User: Which surface does this minibinder cover? It has 86 residues, and its target is phosphoribosylaminoimidazole-succinocarboxamide synthase from Thermotoga petrophila.

Target: MNYEGKTKIVKVTDDYALLEFKDDITAGDGLKHDVLTGKGSICAETTAILMKYLSEKGIKTHLVEYIPPRTLKVIPLKMFPLEVVVRLKKAGSFVRRYGGVEGEDLPVPLVEFFIKDDERHDPMVCVDHLEILGIATREQAEKMKEAAVKATLALKEFFERANFELWDIKYEFGLDKDGNVVLGDEISPDTFRLRKKGEIFDKDVYRRDLGDPLKKYREVLELCRSLNSQ

Starting binder: MTLEELIEAAEELLVKVEEAEEEVDPGDESAERFRMLKEAVEYFIRKYRKLARSGDYGEEDVARAKAQLDVFISAYVRIYNRYFLQ

Structure prediction before any mutation:
């Protein structure tokens, strides 16, 4: 069964799925949309490097194999209809909701859950909502939170080796055939905020119309390649 | 439709979005949604005016512009109905 999203195509078989990265870049729930030749391959390889790193740190991911130039072979997951955001600094919707200064440190990692529902504009929910709505058990929600925090701290450490700051990151999780909570989707400048000396290395370049997002995405890939070889 | 016609349609939509934004209570979440739509339509107009001036585009670009305009129209109707017809 094939599924086509805004930025990826999914082809599912009994034993695996193929996640094909498109060259599309979007913001504002699709209100802003462009096609950047090469973006798909950059995001696919970046995801492969970072998920391999996370696996080495004990975080279960769906990655089986990177199939160049823009395809990942992945474990088939029953995806939770959730986005799980971990924040280390104030940015984006956090500042719009609660105020504060962009880039200011949070005292501890903040975990937010959002239901993926375009009609309801991805409402923020707590763990009790997940259980009451039948979306996830409390145990599954706690496992997602634990994995998300652990992944974020590992990625923070990874990028700090080159003096880059990870500000926040969005994860998506699903269940494997045995019922384990597994990190799915992607890890790339589409899903995280990454900064160095005030310079933006993520999709905020695109959201804010601040230049060439593909150039920044390529720089992040080159960074990941360099750090991975060390 | 031609790329120029799509740009004109987006300009007409922008007027409607701006008018709706002015009528919405600034504290309502719909104000933020109309503002986001306005900015997206403005970006679309700038992008496609530049592309039209360059002449360096093809049928695929026109199809993408049409699809994006349809997204804007759907968003406008959804936000409008939620606030004004609820």
């Amino acid at each position: 069964m094939n599924y086509e999203g805004k930025t990826k195509i999914v082809k599912v078989t009994d034993d695996y799925a193929l996640l094909e990265f498109k060259d599309d870049i979007t913001a504002g729930d699709g209100l802003k949309h462009d096609v950047l030749t090469g973006k798909g391959s950059i995001c696919a390889e970046t995801t492969a490097i970072l998920m391999k790193y996370l696996s080495e740190k004990g975080i279960k991911t769906h990655l089986v194999e990177y199939i160049p130039p823009r395809t990942l072979k992945v474990i088939p997951l029953k995806m939770f209809p959730l986005e799980v955001v971990v924040r280390l600094k104030k940015a984006g919707s956090f500042v719009r909701r609660y105020g504060g200064v962009e880039g200011e440190d949070l005292p501890v990692p903040l975990v937010e859950f959002f239901i993926k529902d375009d009609e309801r504009h991805d409402p923020m929910v707590c763990v009790d909502h997940l259980e009451i709505l039948g979306i996830a058990t409390r145990e599954q929600a706690e496992k997602m939170k634990e994995a998300a925090v652990k992944a974020t701290l590992a990625l923070k450490e990874f990028f700090e080796r080159a003096n880059f700051e990870l500000w926040d990151i969005k994860y998506e999780f699903g269940l494997d055939k045995d019922g384990n909570v597994v990190l799915g989707d992607e890890i790339s400048p589409d899903t995280f905020r990454l900064r160095k000396k005030g310079e933006i290395f993520d999709k905020d370049v695109y959201r804010r119309d601040l230049g060439d997002p593909l150039k920044k995405y390529r720089e992040v890939l080159e960074l990941c390649r360099s750090l991975n070889s060390q | 439709m031609t790329l120029e016609e799509l740009i004109e349609a987006a300009e007409e939509l922008l007027v409607k979005v701006e008018e709706a934004e002015e009528e919405v209570d600034p504290g309502d979440e719909s104000a933020e949604r109309f503002r986001m739509l306005k900015e997206a339509v403005e970006y679309f107009i700038r992008k496609y005016r530049k592309l039209a001036r360059s002449g360096d585009y093809g049928e695929e670009d026109v199809a993408r512009a049409k699809a994006q305009l349809d997204v804007f129209i759907s968003a406008y109707v959804r936000i409008y109905n939620r606030y004004f017809l609820q």

Reply: Its second and third helices cover a loop and strand running from target Gly28 to Val35, and also reach target Arg96, His121 and Asp209. All structures and binding effects here come from computation, not measurement. Each variant is compared with the template, the best design so far.

User: What about binder methionine 36 to glutamate with arginine 64 to phenylalanine?

Reply: Met36, on the second helix, grazes target Gly28 and Leu31; Arg64, on the third, rests against target Val35. Predicted affinity is higher, and both substitutions enter the template. Glu36 grazes Leu31, while Phe64 covers target His33 and Val35, which may suit an aromatic ring. This pairing cannot separate their contributions.

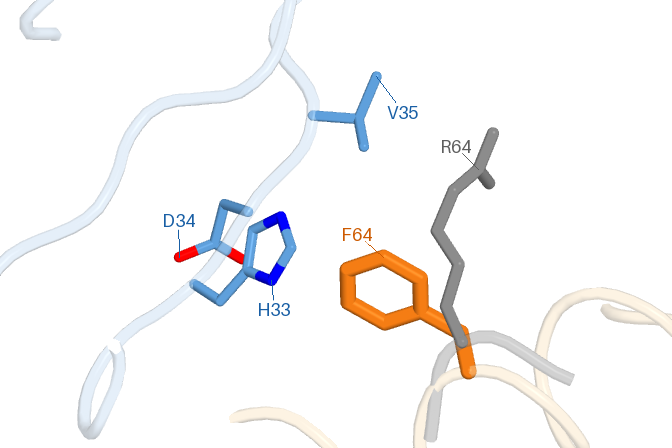
Arginine 64 to phenylalanine, with the old side chain gray, the new one orange, and target His33, Asp34 and Val35 blue. Only one of the repeated predictions is pictured each time, with dashes for its possible hydrogen bonds; the text follows the consensus of the predictions, so the two can differ.

User: And valine 71 to asparagine?

Reply: Val71, on the third helix, brushes target Gly30 and Leu31. The substitution is expected to hurt. Asn71 hydrogen-bonds to the Gly30 backbone, perhaps redundantly, since binder Gln68 bonds there from the start.

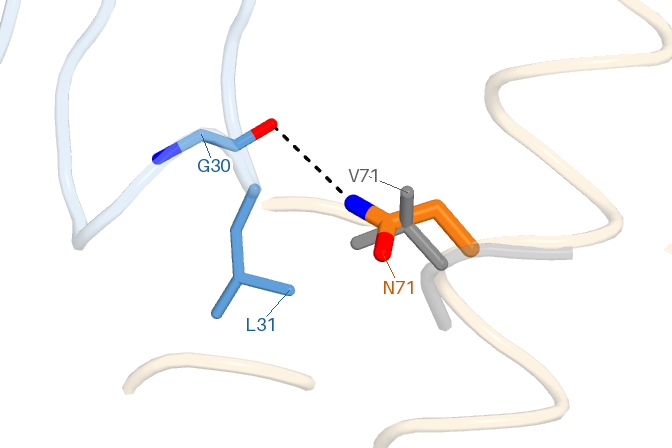
Valine 71 to asparagine beside target Gly30 and Leu31.

User: Tyrosine 43 to aspartate, lysine 47 to arginine and phenylalanine 64 to threonine?

Reply: On the second helix, Tyr43 lies against target Lys32, Asp34 and Asp209 and hydrogen-bonds to Asp34, which also forms a salt bridge with binder Lys47. Phe64 covers target His33 and Val35. Predicted affinity is far lower. No reliable binding arrangement emerges, possibly because aromatic packing disappears and a negative charge faces acidic residues.

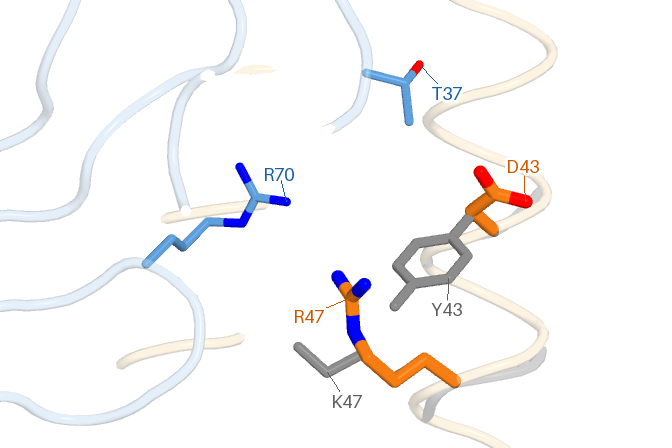
Tyrosine 43 to aspartate and lysine 47 to arginine, with the old binder overlaid on the new pose near target Thr37 and Arg70.

User: What does lysine 47 to arginine do alone?

Reply: Lys47 pairs with target Asp34. The modelled interaction gets much weaker. Yet Arg47 keeps the salt bridge, presses against Asp34 and bonds to the target His33 backbone, so the contacts don't explain the loss.

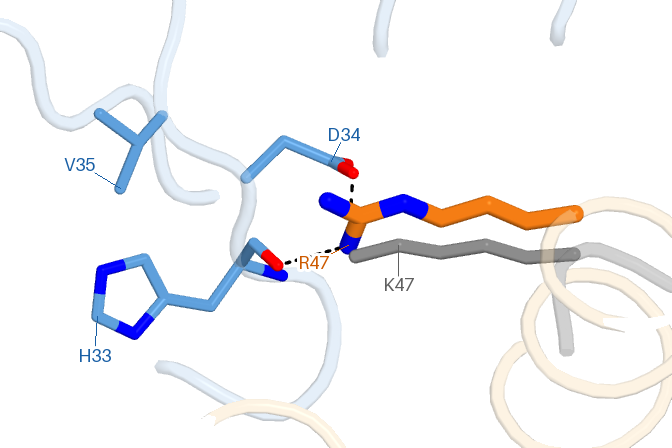
Lysine 47 to arginine beside target His33, Asp34 and Val35.

User: How about phenylalanine 72 to glutamine?

Reply: Phe72, on the third helix, sits against target Leu31. This is expected to help, and it joins the template. Gln72 hydrogen-bonds to the Leu31 backbone, and binder Glu36 settles against that leucine. The amide probably satisfies a backbone group that a phenyl ring cannot.

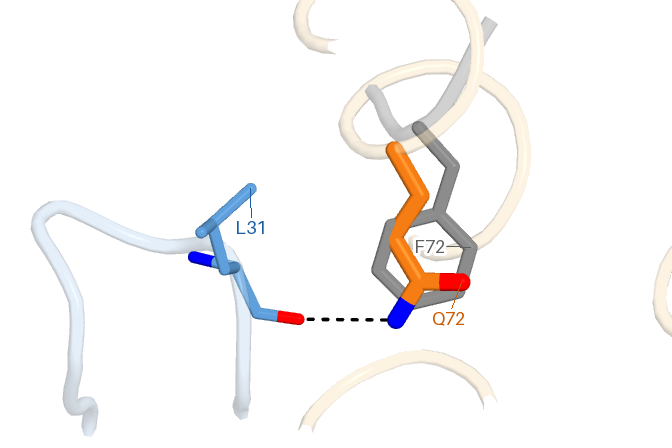
Phenylalanine 72 to glutamine beside target Leu31.

User: Arginine 33 to glutamine?

Reply: Arg33, on the second helix, leans on target His121. Predicted affinity is about the same, so the template stays. Gln33 hydrogen-bonds to His121, as do binder Arg78 and Arg82, apparently an even trade.

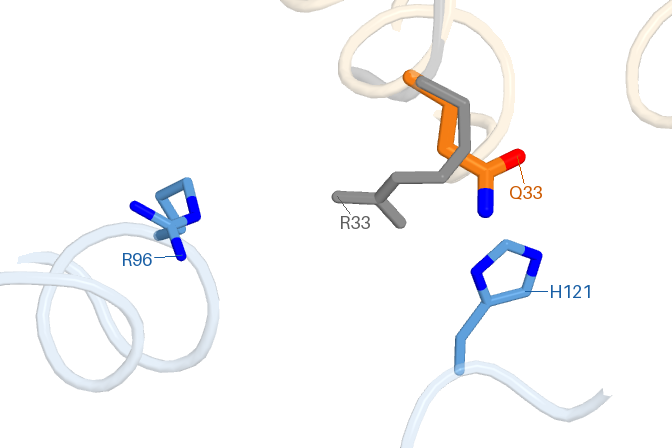
Arginine 33 to glutamine beside target Arg96 and His121.

User: Glutamine 68 to valine together with valine 71 to asparagine?

Reply: Gln68, on the third helix, bonds to the backbone of target Gly30, Leu31 and His33 and rests on His33; Val71 now sits against Leu31. The modelled interaction hardly changes, and neither is kept. Val68 only skims the target, while Asn71 bonds to the Gly30 backbone, perhaps taking over part of the glutamine's role.

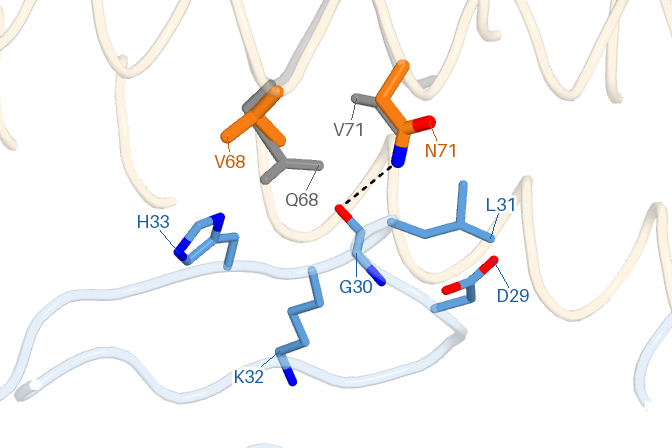
Glutamine 68 to valine and valine 71 to asparagine along target Asp29 through His33.

User: What happens with phenylalanine 64 to methionine?

Reply: Phe64 covers target His33 and Val35. Predicted affinity is lower. Met64 touches both and adds target Asp34, but a flexible chain may fit this patch less well than a rigid ring.

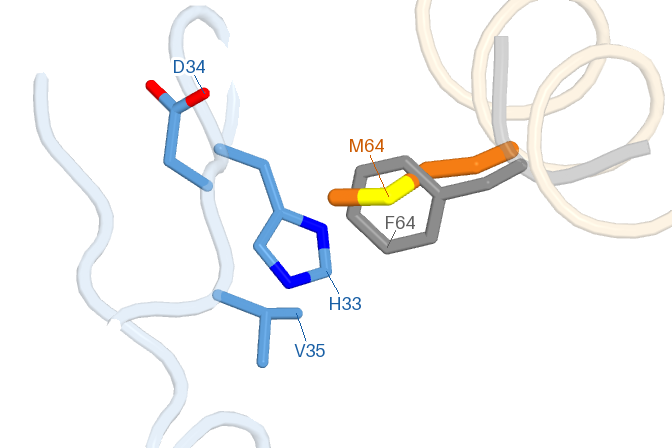
Phenylalanine 64 to methionine beside target His33, Asp34 and Val35.

User: Tyrosine 43 to arginine with glutamine 68 to asparagine?

Reply: Tyr43 contacts target Lys32, Asp34 and Asp209, and Gln68 bonds along the target backbone. The pair is expected to hurt badly. The binder cannot be placed with confidence, possibly because both helices lose a foothold.

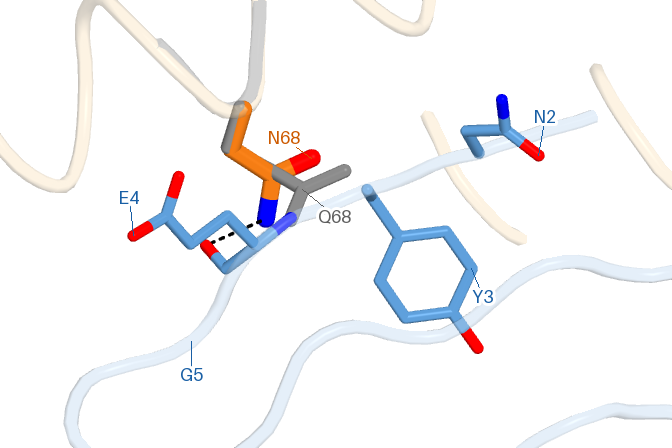
Glutamine 68 to asparagine, with the old binder overlaid on the new pose near target Asn2 through Gly5.

User: Tyrosine 43 to tryptophan, glutamine 68 to methionine and valine 71 to leucine?

Reply: Tyr43 bonds to target Asp34 and Gln68 to the target backbone, while Val71 meets target Leu31. The modelled interaction gets far weaker. Trp43 rests on target Lys32 and His33, Met68 on Leu31 through His33, and Leu71 makes little contact. Hydrophobic bulk seems a poor replacement for the lost hydrogen bonds.

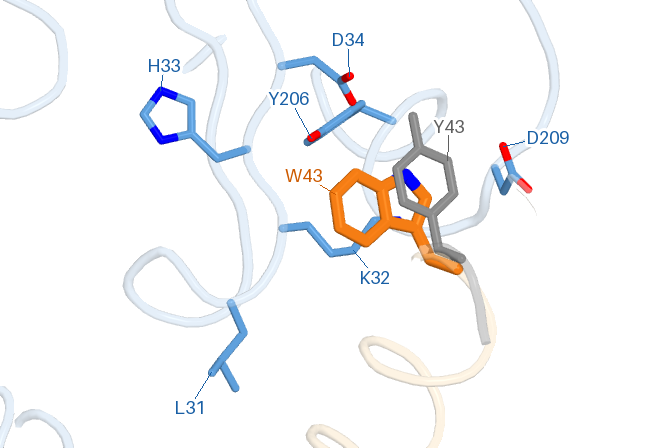
Tyrosine 43 to tryptophan among target Leu31 through Asp34, Tyr206 and Asp209.

User: And glutamine 72 to methionine?

Reply: Gln72 bonds to the target Leu31 backbone. Predicted affinity holds roughly steady, and the template keeps glutamine. Met72 merely brushes Leu31, while binder Arg82 gains a bond to target His121. Either that compensates, or glutamine's advantage over phenylalanine comes partly from removing the ring.

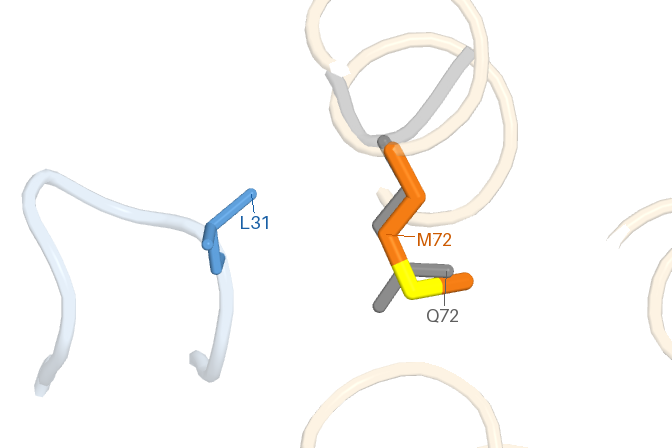
Glutamine 72 to methionine beside target Leu31.

User: Arginine 33 to glutamate plus lysine 47 to serine?

Reply: Arg33 leans on target His121; Lys47 pairs with target Asp34 and bonds to the His33 backbone. Together they are expected to hurt greatly. Glu33 scarcely reaches His121, Ser47 has no lasting contact, and binder Tyr43 stops packing against Asp34. The missing salt bridge is a plausible cause.

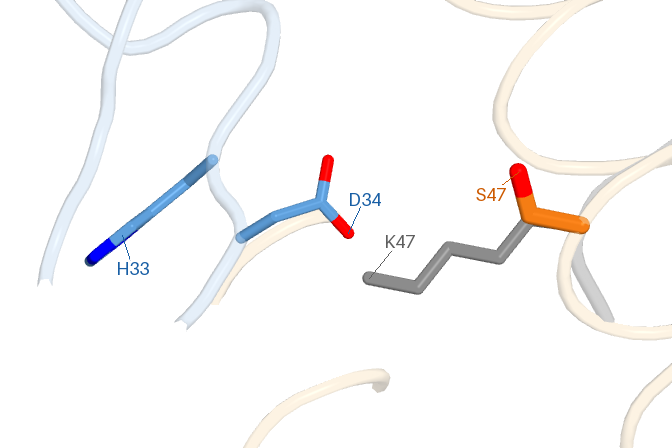
Lysine 47 to serine beside target His33 and Asp34.

User: What about glutamine 68 to tyrosine?

Reply: Gln68 bonds to the backbone of target Gly30, Leu31 and His33. The modelled interaction gets weaker. Tyr68 lies on target Lys32 and His33, keeping only the His33 bond. Its bulk may shift the binder, since Glu36 and Tyr43 each lose some packing.

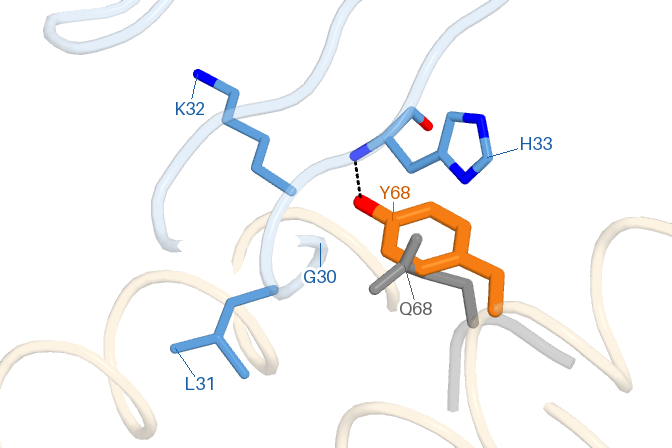
Glutamine 68 to tyrosine along target Gly30 through His33.

User: Lysine 47 to asparagine?

Reply: Lys47 engages target Asp34 and the His33 backbone. Predicted affinity is much lower. Asn47 hardly reaches Asp34, and binder Tyr43 again loses its packing there. Given the arginine result, this site seems to need lysine's shape as well as its charge.

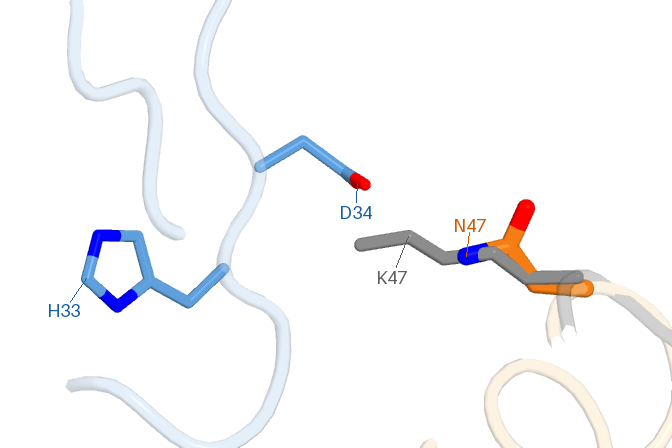
Lysine 47 to asparagine beside target His33 and Asp34.

User: Glutamate 32 to aspartate, glutamine 68 to valine and valine 71 to asparagine?

Reply: Glu32, on the second helix, now only grazes target Arg96; Gln68 bonds along the target backbone, and Val71 meets target Leu31. The combination is expected to help slightly and becomes the template. Val68 rests on target His33, Asn71 bonds to the backbone of target Asp29 and Gly30, and binder Gln72 gains packing against Leu31. The same variant without Asp32 is neutral, so aspartate may tip the balance, though its faint contact with Arg96 doesn't show how.

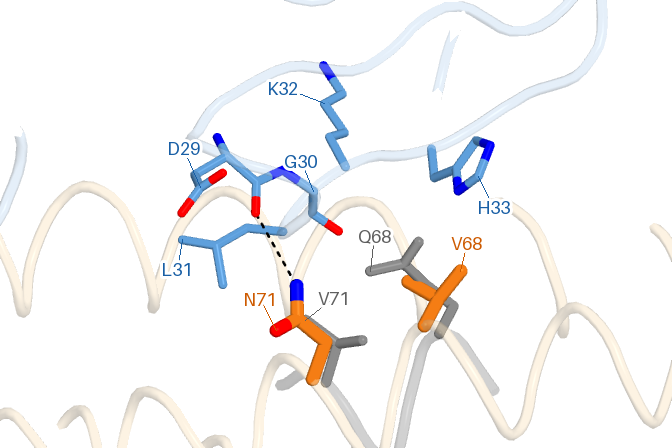
Glutamine 68 to valine and valine 71 to asparagine beside target Asp29 through His33.

User: How does glutamate 36 to methionine fare?

Reply: Glu36 lies against target Leu31. With the original methionine restored, predicted affinity is lower. Met36 only skims target Gly28 and Arg96. Losing the Leu31 contact may outweigh a new salt bridge from binder Asp32 to Arg96.

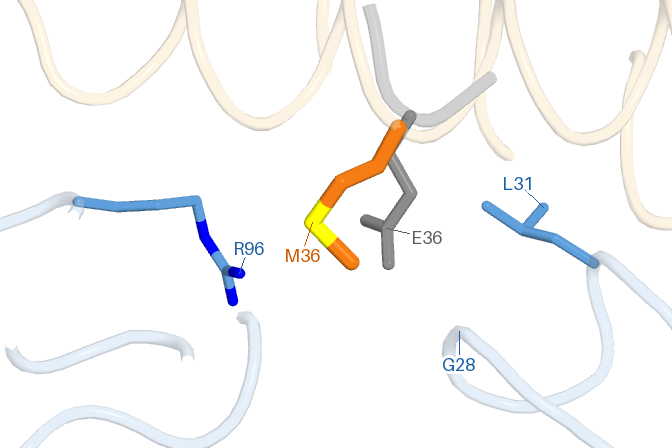
Glutamate 36 to methionine beside target Gly28, Leu31 and Arg96.

User: Lysine 47 to arginine with lysine 50 to arginine?

Reply: Lys47 pairs with target Asp34; Lys50, a helical turn away, has no stable target contact. The modelled interaction gets much weaker. Arg47 retains the bridge and Arg50 stays unengaged. The contacts offer no clear cause, but Arg47 is the likely one, given its effect alone.

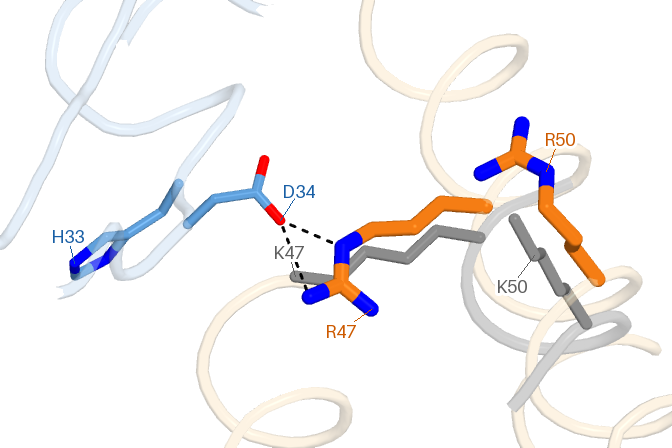
Lysine 47 to arginine and lysine 50 to arginine, with target His33 and Asp34.

User: Tyrosine 43 to arginine, valine 68 to lysine and asparagine 71 to tyrosine?

Reply: Tyr43 contacts target Lys32, Asp34 and Asp209, Val68 meets target His33, and Asn71 bonds to the target loop. Predicted affinity is far lower. No trustworthy pose results, as in the other variants that remove the ring at position 43, though none changes it alone.

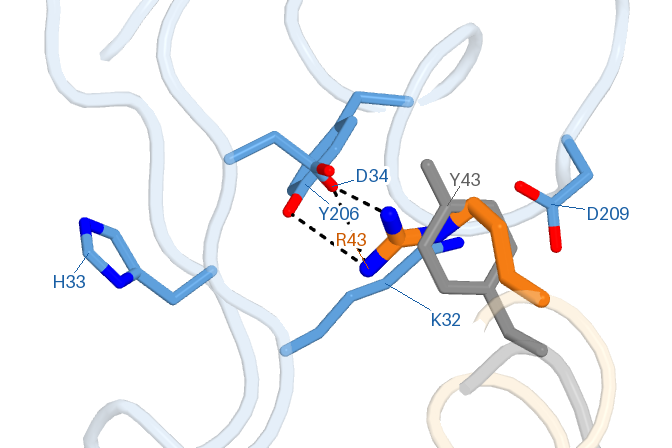
Tyrosine 43 to arginine with target Lys32, His33, Asp34, Tyr206 and Asp209.

User: Glutamate 36 to leucine with alanine 40 to leucine?

Reply: Both residues sit against target Leu31 from the second helix. These substitutions are expected to hurt severely. Leu36 makes no consistent contact, while Leu40 presses on target Leu31 and Lys32. Binder Leu37 loses its packing with Leu31, and Tyr43 with target Asp209, suggesting that the added bulk displaces the helix.

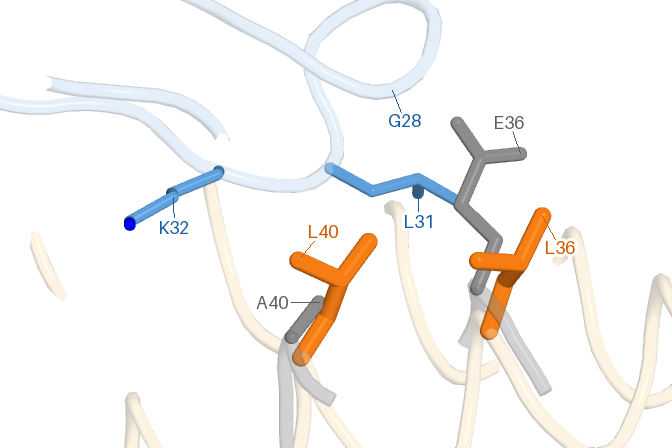
Alanine 40 to leucine and glutamate 36 to leucine beside target Gly28, Leu31 and Lys32.

User: Which design is best overall?

Reply: The template carrying Asp32, Glu36, Phe64, Val68, Asn71 and Gln72. Its predicted affinity is far higher than the starting binder's, and its interface is modelled with confidence.

Final binder: MTLEELIEAAEELLVKVEEAEEEVDPGDESADRFRELKEAVEYFIRKYRKLARSGDYGEEDVAFAKAVLDNQISAYVRIYNRYFLQ

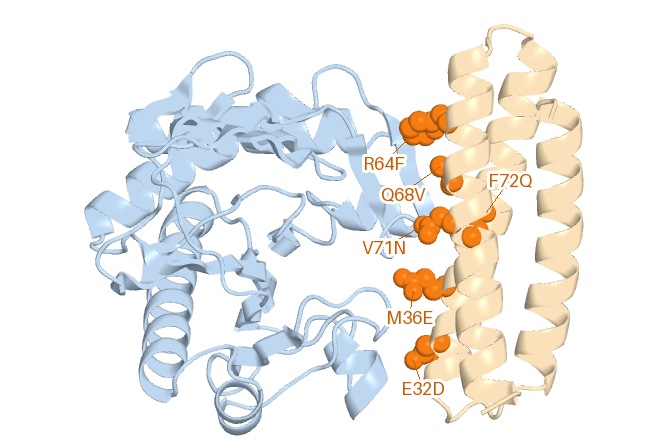
The final complex, with the target pale blue, the binder pale orange and side chains that differ from the start as orange spheres.

User: What does this target want from a binder?

Reply: The predictions favor a close fit along target Asp29 through Val35. The clearest preference is for binder Lys47 opposite target Asp34, where even arginine fares much worse. Nearby, Tyr43 supplies a ring and a hydrogen bond, and Arg46, never varied, pairs with target Asp209.

On the third helix, they favor aromatic Phe64 over target His33 and Val35, and an amide facing the target's loop backbone: either Gln68, or Asn71 alongside a compact Val68. Around target Leu31, they favor binder Glu36, Leu37 and a small Ala40, with flexible glutamine or methionine at position 72.

They argue against replacing Lys47, combinations that remove Tyr43, tyrosine at 68, phenylalanine at 72, and paired leucines at 36 and 40. An extra contact alone does not ensure higher predicted affinity.